Designing a nanobody against a DUF3489 domain protein

The target is a DUF3489 domain-containing protein from the bacterial family Erythrobacteraceae, and the sequence used here may be just one domain of it. The site lies along two of its strands, with a helix and a loop nearby.

Target sequence: MTKTKEKKLNSSKANAKRKTKASIVEGLLAREDGASLDAIGKSTGWQTHSSRAFLTGLRKKGCELVRYKDGQGASIYKLTSRNVDEGTS

Starting nanobody: DVQLVESGGGLVQAGGSLRVSCAASGRTSSIIVMGWFRQAPGKEREFVAAIIWSIGITYYADSVKGRFTISRDSAKNTVYLQMNSLKPEDTAVYYCAAAGPYGIPEVDDESDYDYWGQGTQVTVSS

A model of the two together, with the target as the first chain:
């Protein structure tokens, strides 16, 4: 029962030091293991369709992505290059 | 466009090793994934291995893990498949394939690969 204002402050976007949800997801995708849609949703609170739209947006901005299926059949997405849009976030 | 040329296929005894190569030419800067697929007589083409060109991460079908190794030589725009501990079940035509940046290609799905070689025969005798 830790209804803490610290959690609210961590999720609030008023401070310049806080990472955006987009930045968090890009970090997950850049890891060697990549990220599933479930992992993206857990990190952001996004519904699955919003997570998919975000990935499409990255590709349209010129990022390179690949995907593969893990042993349970879930798609894992990997950011492989961040070529074109330097202001992406 | 991209052209892919396989080489190095042949006949080898079970338990042996063989290395096949795939040289890419043309607009190779658009390639983000290179992979190997194989097709045995009367069977559908299946994924073998892939490598992400920019970062060198590799993926393998379960049937070949621990026996096959995909690698690249960026200076030569060439990918290799080292096949060890070969079995008669590995007999197939081996195809090199490449995927460009069109969408988010799934590395083990042949329909996401845009460019294909003509194939090289690998025959493993028992």
């Amino acid at each position: 029962m830790t209804k803490t204002k610290e959690k609210k402050l961590n999720s609030s976007k008023a401070n310049a030091k806080r990472k955006t949800k987009a930045s968090i997801v890009e970090g997950l995708l850049a890891r060697e293991d990549g990220a599933s849609l479930d992992a993206i949703g857990k990190s952001t609170g996004w519904q699955t369709h919003s997570s998919r739209a975000f990935l499409t947006g990255l590709r349209k901005k010129g990022c390179e992505l690949v995907r593969y299926k893990d042993g349970q059949g879930a798609s894992i997405y990997k950011l492989t290059s961040r070529n074109v849009d330097e202001g992406t976030s | 466009d991209v052209q892919l040329v396989e080489s190095g296929g042949g006949l080898v005894q079970a338990g042996g090793s063989l290395r096949v190569s795939c040289a890419a030419s043309g607009r190779t800067s658009s390639i983000i994934v290179m992979g190997w697929f194989r097709q045995a007589p009367g069977k559908e083409r299946e994924f073998v291995a892939a490598i992400i060109w920019s970062i060198g991460i590799t993926y393998y079908a379960d049937s070949v893990k621990g026996r096959f190794t995909i690698s690249r030589d960026s200076a030569k725009n060439t990918v290799y498949l080292q096949m060890n501990s070969l079995k008669p079940e590995d007999t197939a035509v081996y195809y090199c394939a490449a995927a460009g940046p069109y969408g988010i290609p799934e590395v083990d799905d042949e329909s996401d690969y845009d460019y294909w070689g003509q194939g090289t025969q690998v025959t493993v005798s028992s």

Residues are numbered sequentially along each chain, not by an antibody scheme. At the start, the nanobody's CDR3 loop runs beside the target's L65 to K69, forming backbone hydrogen bonds with R67. CDR2 meets the target's V66, Y68 and T80, while CDR1 reaches E64.

All structures here are computer models, and every effect on binding is predicted from them rather than measured. Each candidate makes substitutions in the current lead, the best nanobody so far, and is compared with it.

1. What does P105L do in CDR3? Prediction: it greatly impairs binding. The original proline shares a backbone hydrogen bond with the target's R67, whereas the leucine candidate cannot be placed reliably on the target. Leucine could make the same bond in principle, so proline's contribution may be its rigid ring, which restricts the shape of the loop.

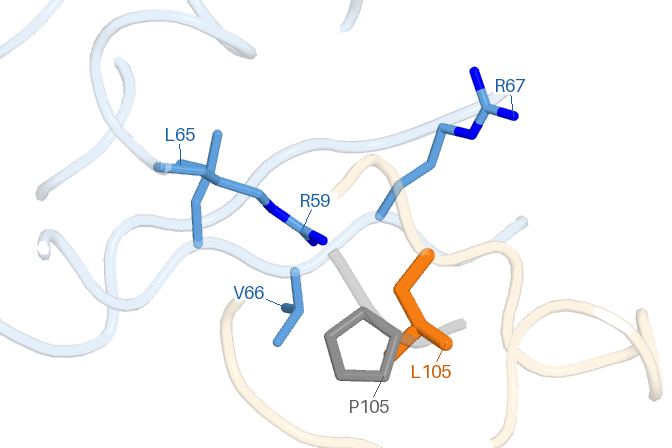
P105L near the target's R59, L65, V66 and R67, with the old side chain in gray, the new one in orange and target residues in blue. The close-ups each come from a single predicted structure, whose polar contacts are dashed; some don't hold up in repeat predictions, and the text doesn't count them.

2. How do I57N in CDR2 and I104Q in CDR3 fare together? Prediction: the pair comes out far behind. I57 only grazes the target's K78, but I104 nestles among L65, V66, R67 and Y77, and its backbone bonds to R67. No dependable complex emerges after the change. Putting polar glutamine into that largely hydrophobic patch is the likelier problem, though neither substitution is tested alone.

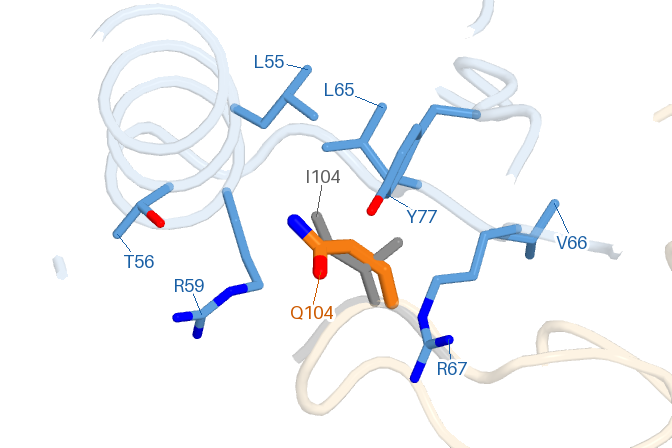
I104Q with the target's L55, T56, R59, L65, V66, R67 and Y77.

3. What happens with G103W in CDR3? Prediction: the candidate is expected to be a weaker binder. Glycine brushes the target's R59 and L65. Tryptophan rests against T56 and R59 and adds a backbone hydrogen bond to R59, while the nanobody's P105 gains contact with V66. These added contacts do not explain the loss, although such a bulky ring might strain the loop.

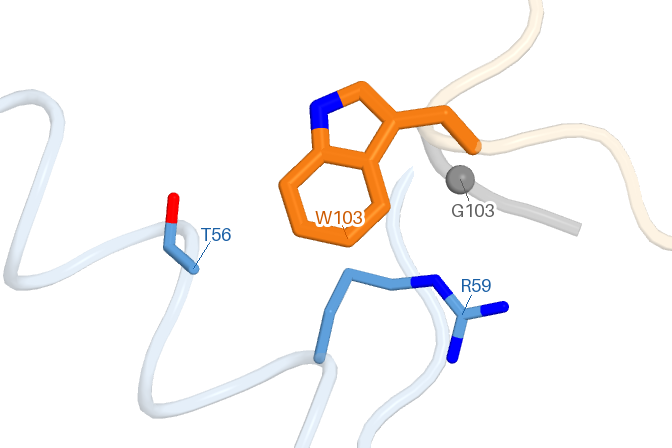
G103W beside the target's T56 and R59.

4. How does an aromatic ring do in CDR3, with P105Y? Prediction: it falls far behind the current lead. The model no longer settles on a binding position, so the backbone bond from 105 to the target's R67 cannot be confirmed. Like leucine, tyrosine is larger than proline and frees the backbone, and either change could disturb the fit.

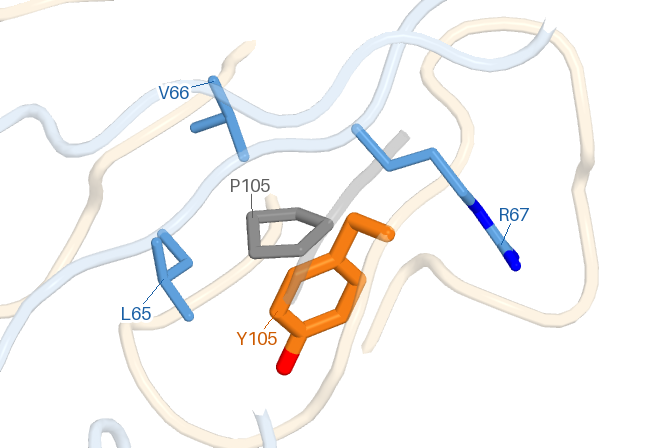
P105Y alongside the target's L65, V66 and R67.

5. What is the effect of I32G in CDR1? Prediction: binding is sharply impaired. Isoleucine lies against the target's E64, and with glycine the placement of the whole nanobody becomes uncertain. Removing the side chain probably leaves a gap, and may also take support away from the neighbouring loops.

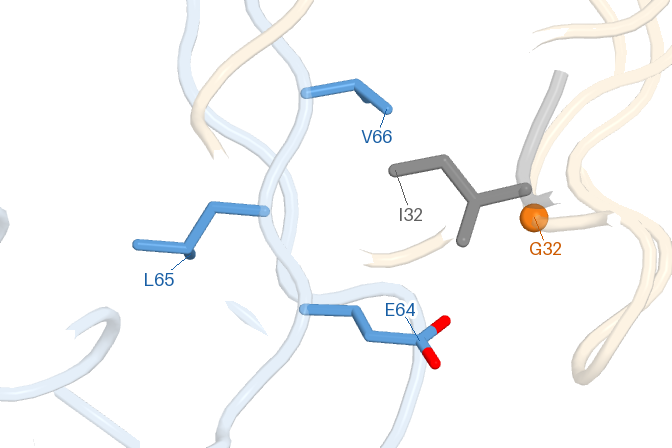
I32G near the target's E64, L65 and V66.

6. What about S54L and Y59M, both in CDR2? Prediction: the candidate comes out behind. In the current lead, S54 hydrogen-bonds to the backbone of the target's T80, and Y59 leans on the target's Y68. The new complex is too uncertain to read. Leucine has no hydroxyl and methionine has no ring, so either could be responsible.

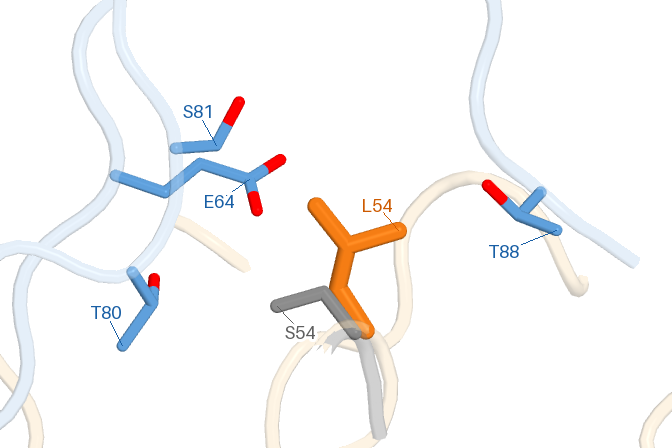
S54L with the target's E64, T80, S81 and T88.

7. How does G103T compare in CDR3? Prediction: it improves binding, and the candidate becomes the current lead. Threonine only skims the target's R59, and glycine's faint contact with L65 is gone. Next door, however, the backbone of the nanobody's Y102 gains a hydrogen bond to R59. A small branched residue may steady the loop without the bulk of tryptophan.

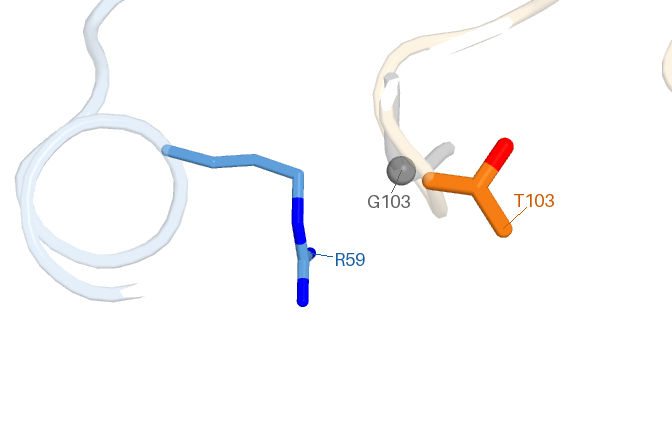
G103T next to the target's R59.

8. What follows from E106Y in CDR3? Prediction: a stronger binder is expected, so Y106 joins T103 in the current lead. Glutamate forms salt bridges with the target's R67 and K69. Tyrosine gives these up but lies across R67, Y68, K69 and S75, hydrogen-bonding to S75. The nanobody's D112 also loses its salt bridge to R67. Exposed salt bridges are often worth little in water, and a ring covering the long stems of arginine and lysine may offer more.

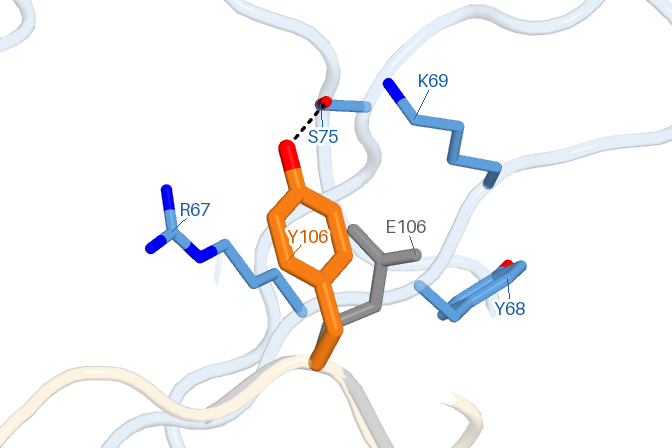
E106Y among the target's R67, Y68, K69 and S75.

9. Where does Y102R in CDR3 land? Prediction: about level with the current lead, which stays. Arginine keeps tyrosine's backbone hydrogen bond to the target's R59, and the nanobody's P101 adds another. Position 102 makes its contact through the main chain, which may be why the side chain matters little.

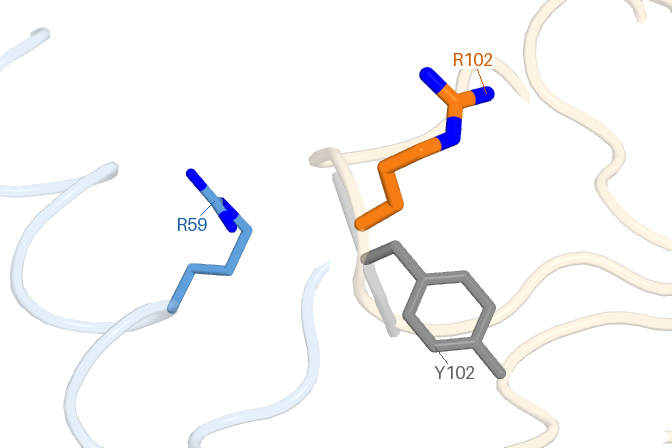
Y102R beside the target's R59.

10. What does I52V do in CDR2? Prediction: binding is essentially unchanged, and I52 is retained. Valine touches the target's V66 and T80 just as isoleucine does, while the nanobody's I104 picks up contact with R59. Either branched hydrophobic residue seems able to cover this spot.

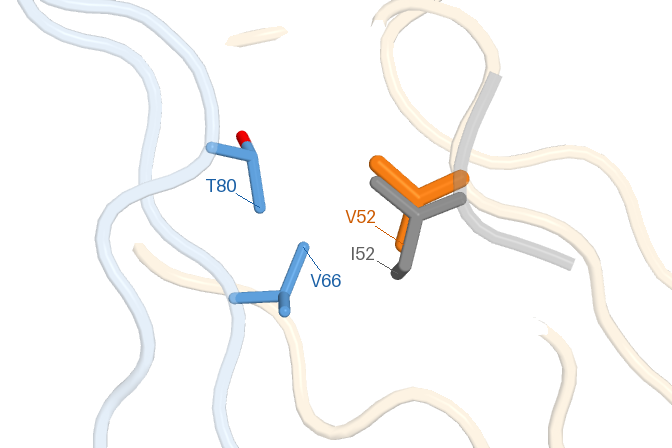
I52V with the target's V66 and T80.

11. How does I57L fare in CDR2? Prediction: it roughly ties with the current lead and is not carried forward. Leucine sits more fully against the target's E32 and K78, which isoleucine scarcely reaches, and the nanobody's I104 again meets R59. Hydrophobic contact with these charged residues at the rim apparently adds little.

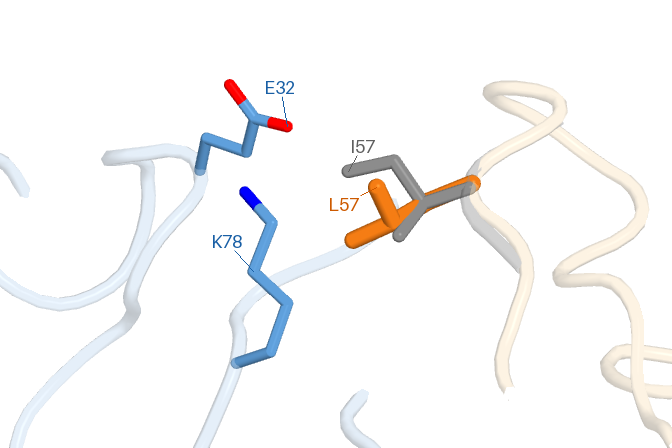
I57L near the target's E32 and K78.

12. What does P105Y do now that T103 and Y106 are in place? Prediction: it again impairs binding severely. Proline in this lead touches the target's V66 as well as bonding to the R67 backbone. With tyrosine, no trustworthy arrangement is found, so the new neighbours do not appear to make the position more forgiving.

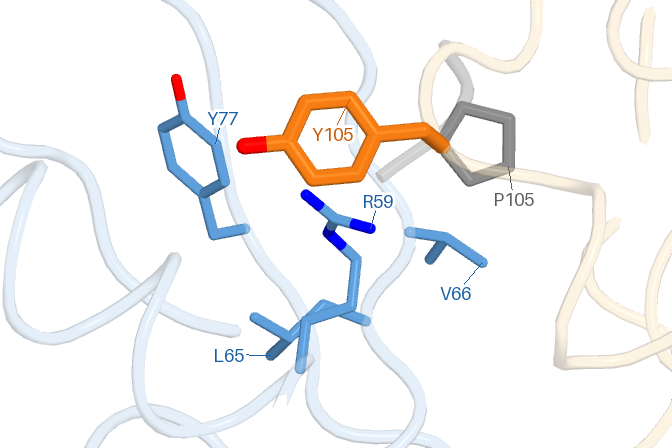
P105Y with the target's R59, L65, V66 and Y77.

13. What about V107P, further along CDR3? Prediction: the candidate is expected to be a much weaker binder. Proline keeps valine's contact with the target's V66 but loses the backbone hydrogen bond with R67. The nanobody's I104 also loses contact with L55, and Y106 no longer rests on S75. Proline has no amide hydrogen to donate, which probably breaks the pairing between loop and strand.

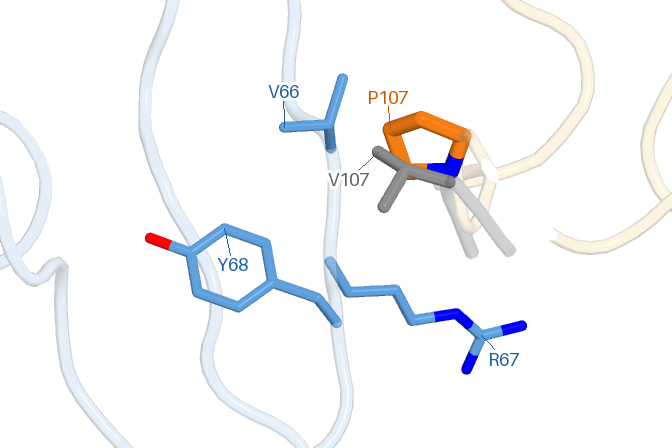
V107P alongside the target's V66, R67 and Y68.

14. How does I32V compare in CDR1? Prediction: it comes out behind. Valine still touches the target's E64, so the contacts alone do not account for the drop. Being a carbon smaller, it may fill the space less completely, a milder version of the gap proposed for glycine.

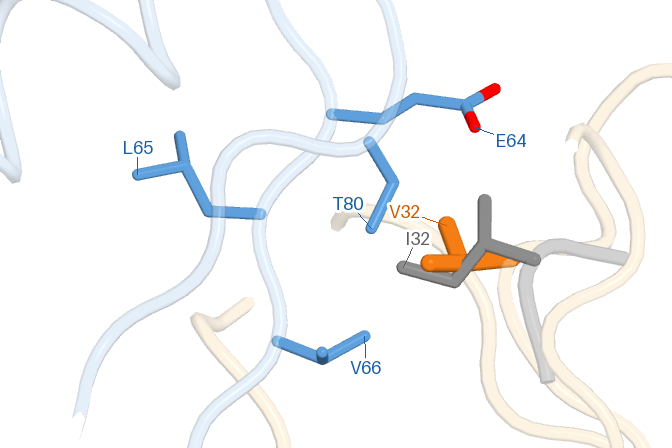
I32V near the target's E64, L65, V66 and T80.

15. What happens with Y106D in CDR3? Prediction: binding suffers greatly. Tyrosine spans the target's R67, Y68, K69 and S75, whereas the aspartate candidate has no well-defined position on the target. A negative charge might seem suited to arginine and lysine, but aspartate probably lacks both the reach of glutamate and the broad face of tyrosine.

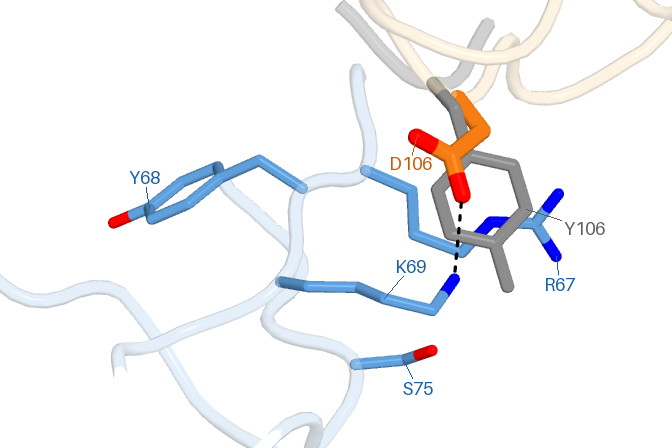
Y106D among the target's R67, Y68, K69 and S75.

16. What is the effect of I32F in CDR1? Prediction: the candidate trails the current lead by a wide margin. Isoleucine's contact with the target's E64 gives way to a complex that cannot be modelled with confidence. Since smaller and larger replacements both lose ground, this position seems to need a particular size and shape.

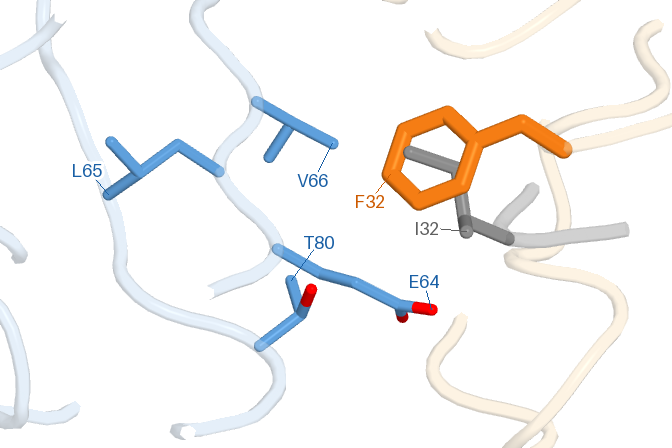
I32F with the target's E64, L65, V66 and T80.

17. How does Y59F do in CDR2? Prediction: it makes no real difference, and Y59 stays. Phenylalanine lies against the target's Y68 as tyrosine does. That suggests the ring provides the contact and the hydroxyl is dispensable.

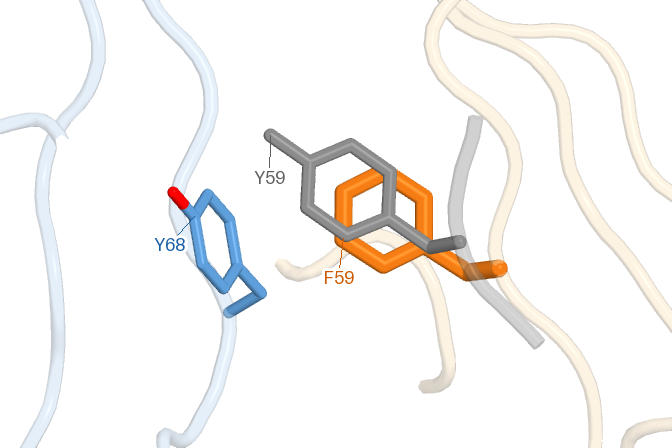
Y59F next to the target's Y68.

18. What do S54K in CDR2 and D108E in CDR3 do together? Prediction: they come out ahead, and both enter the current lead. Lysine trades serine's bond to the target's T80 backbone for a salt bridge with E64 and a hydrogen bond to S81. Where aspartate has no lasting contact, glutamate meets the target's Y68 and bonds to the K69 backbone. The nanobody's I104 also gains contact with R59. Both longer side chains reach new partners, but their contributions cannot be separated.

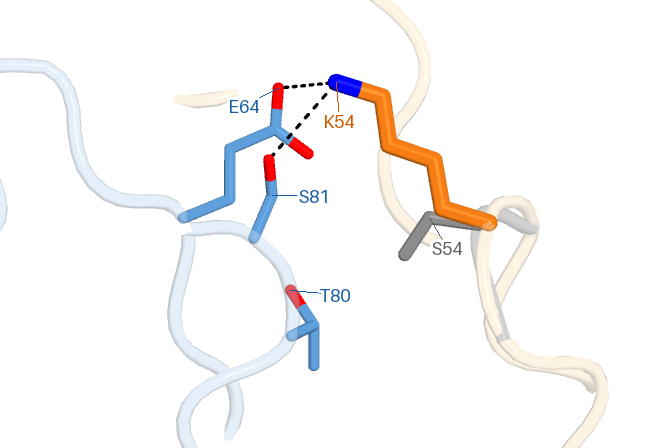
S54K near the target's E64, T80 and S81.

19. How do I55F in CDR2 and P105T in CDR3 fare as a pair? Prediction: they greatly impair binding. In the current lead, I55 rests on the target's T80, while P105 touches V66 and bonds to the R67 backbone. The candidate yields no reliable complex. Losing the proline fits the earlier results at 105, but the bulkier phenylalanine could also contribute.

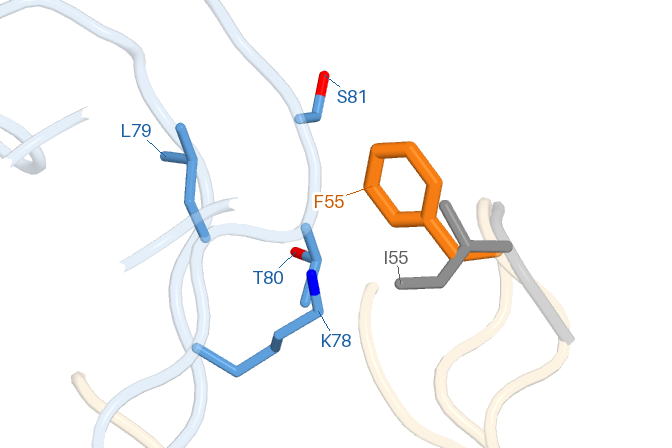
I55F, with the variant laid onto the earlier design's pose, near the target's K78, L79, T80 and S81.

The best design overall is candidate 18, which carries S54K, G103T, E106Y and D108E. It is expected to be a much stronger binder than the starting nanobody, and its interface is modelled with confidence.

Final nanobody: DVQLVESGGGLVQAGGSLRVSCAASGRTSSIIVMGWFRQAPGKEREFVAAIIWKIGITYYADSVKGRFTISRDSAKNTVYLQMNSLKPEDTAVYYCAAAGPYTIPYVEDESDYDYWGQGTQVTVSS

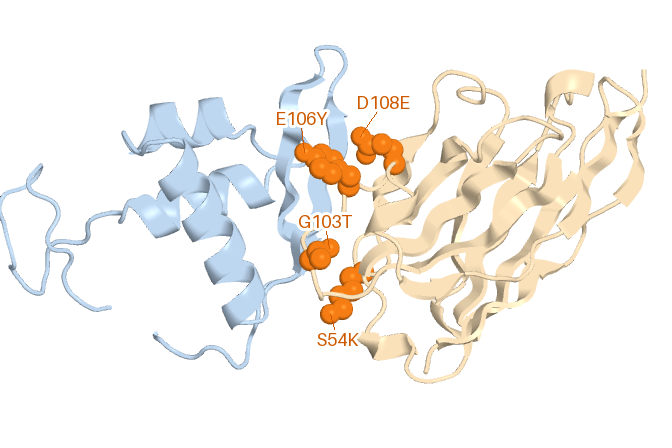
The final complex, with the target in pale blue, the nanobody in pale orange and the side chains that differ from the start as orange spheres.

So what does this target want from a binder? The predictions favor a CDR3 that pairs with the target's strand at R67 through the backbone of nanobody residues 104, 105 and 107. That means keeping proline at 105 and avoiding it at 107, where valine also contacts the target's V66. Isoleucine at 104 suits the patch around the target's L55, L65, V66 and Y77, and tyrosine at 106 is the preferred cover for R67 to K69 and S75. At 103, threonine is favored over glycine or tryptophan.

Around that core, the predictions favor isoleucine at 32 against the target's E64, a branched hydrophobic residue at 52 against V66 and T80, and an aromatic ring at 59 against Y68. Lysine at 54 and glutamate at 108 are supported as a pair, while 57 and 102 each tolerate the one swap tried alone there. The changes to avoid are resizing residue 32, putting aspartate at 106 and, above all, disturbing the backbone pairing with the target's R67.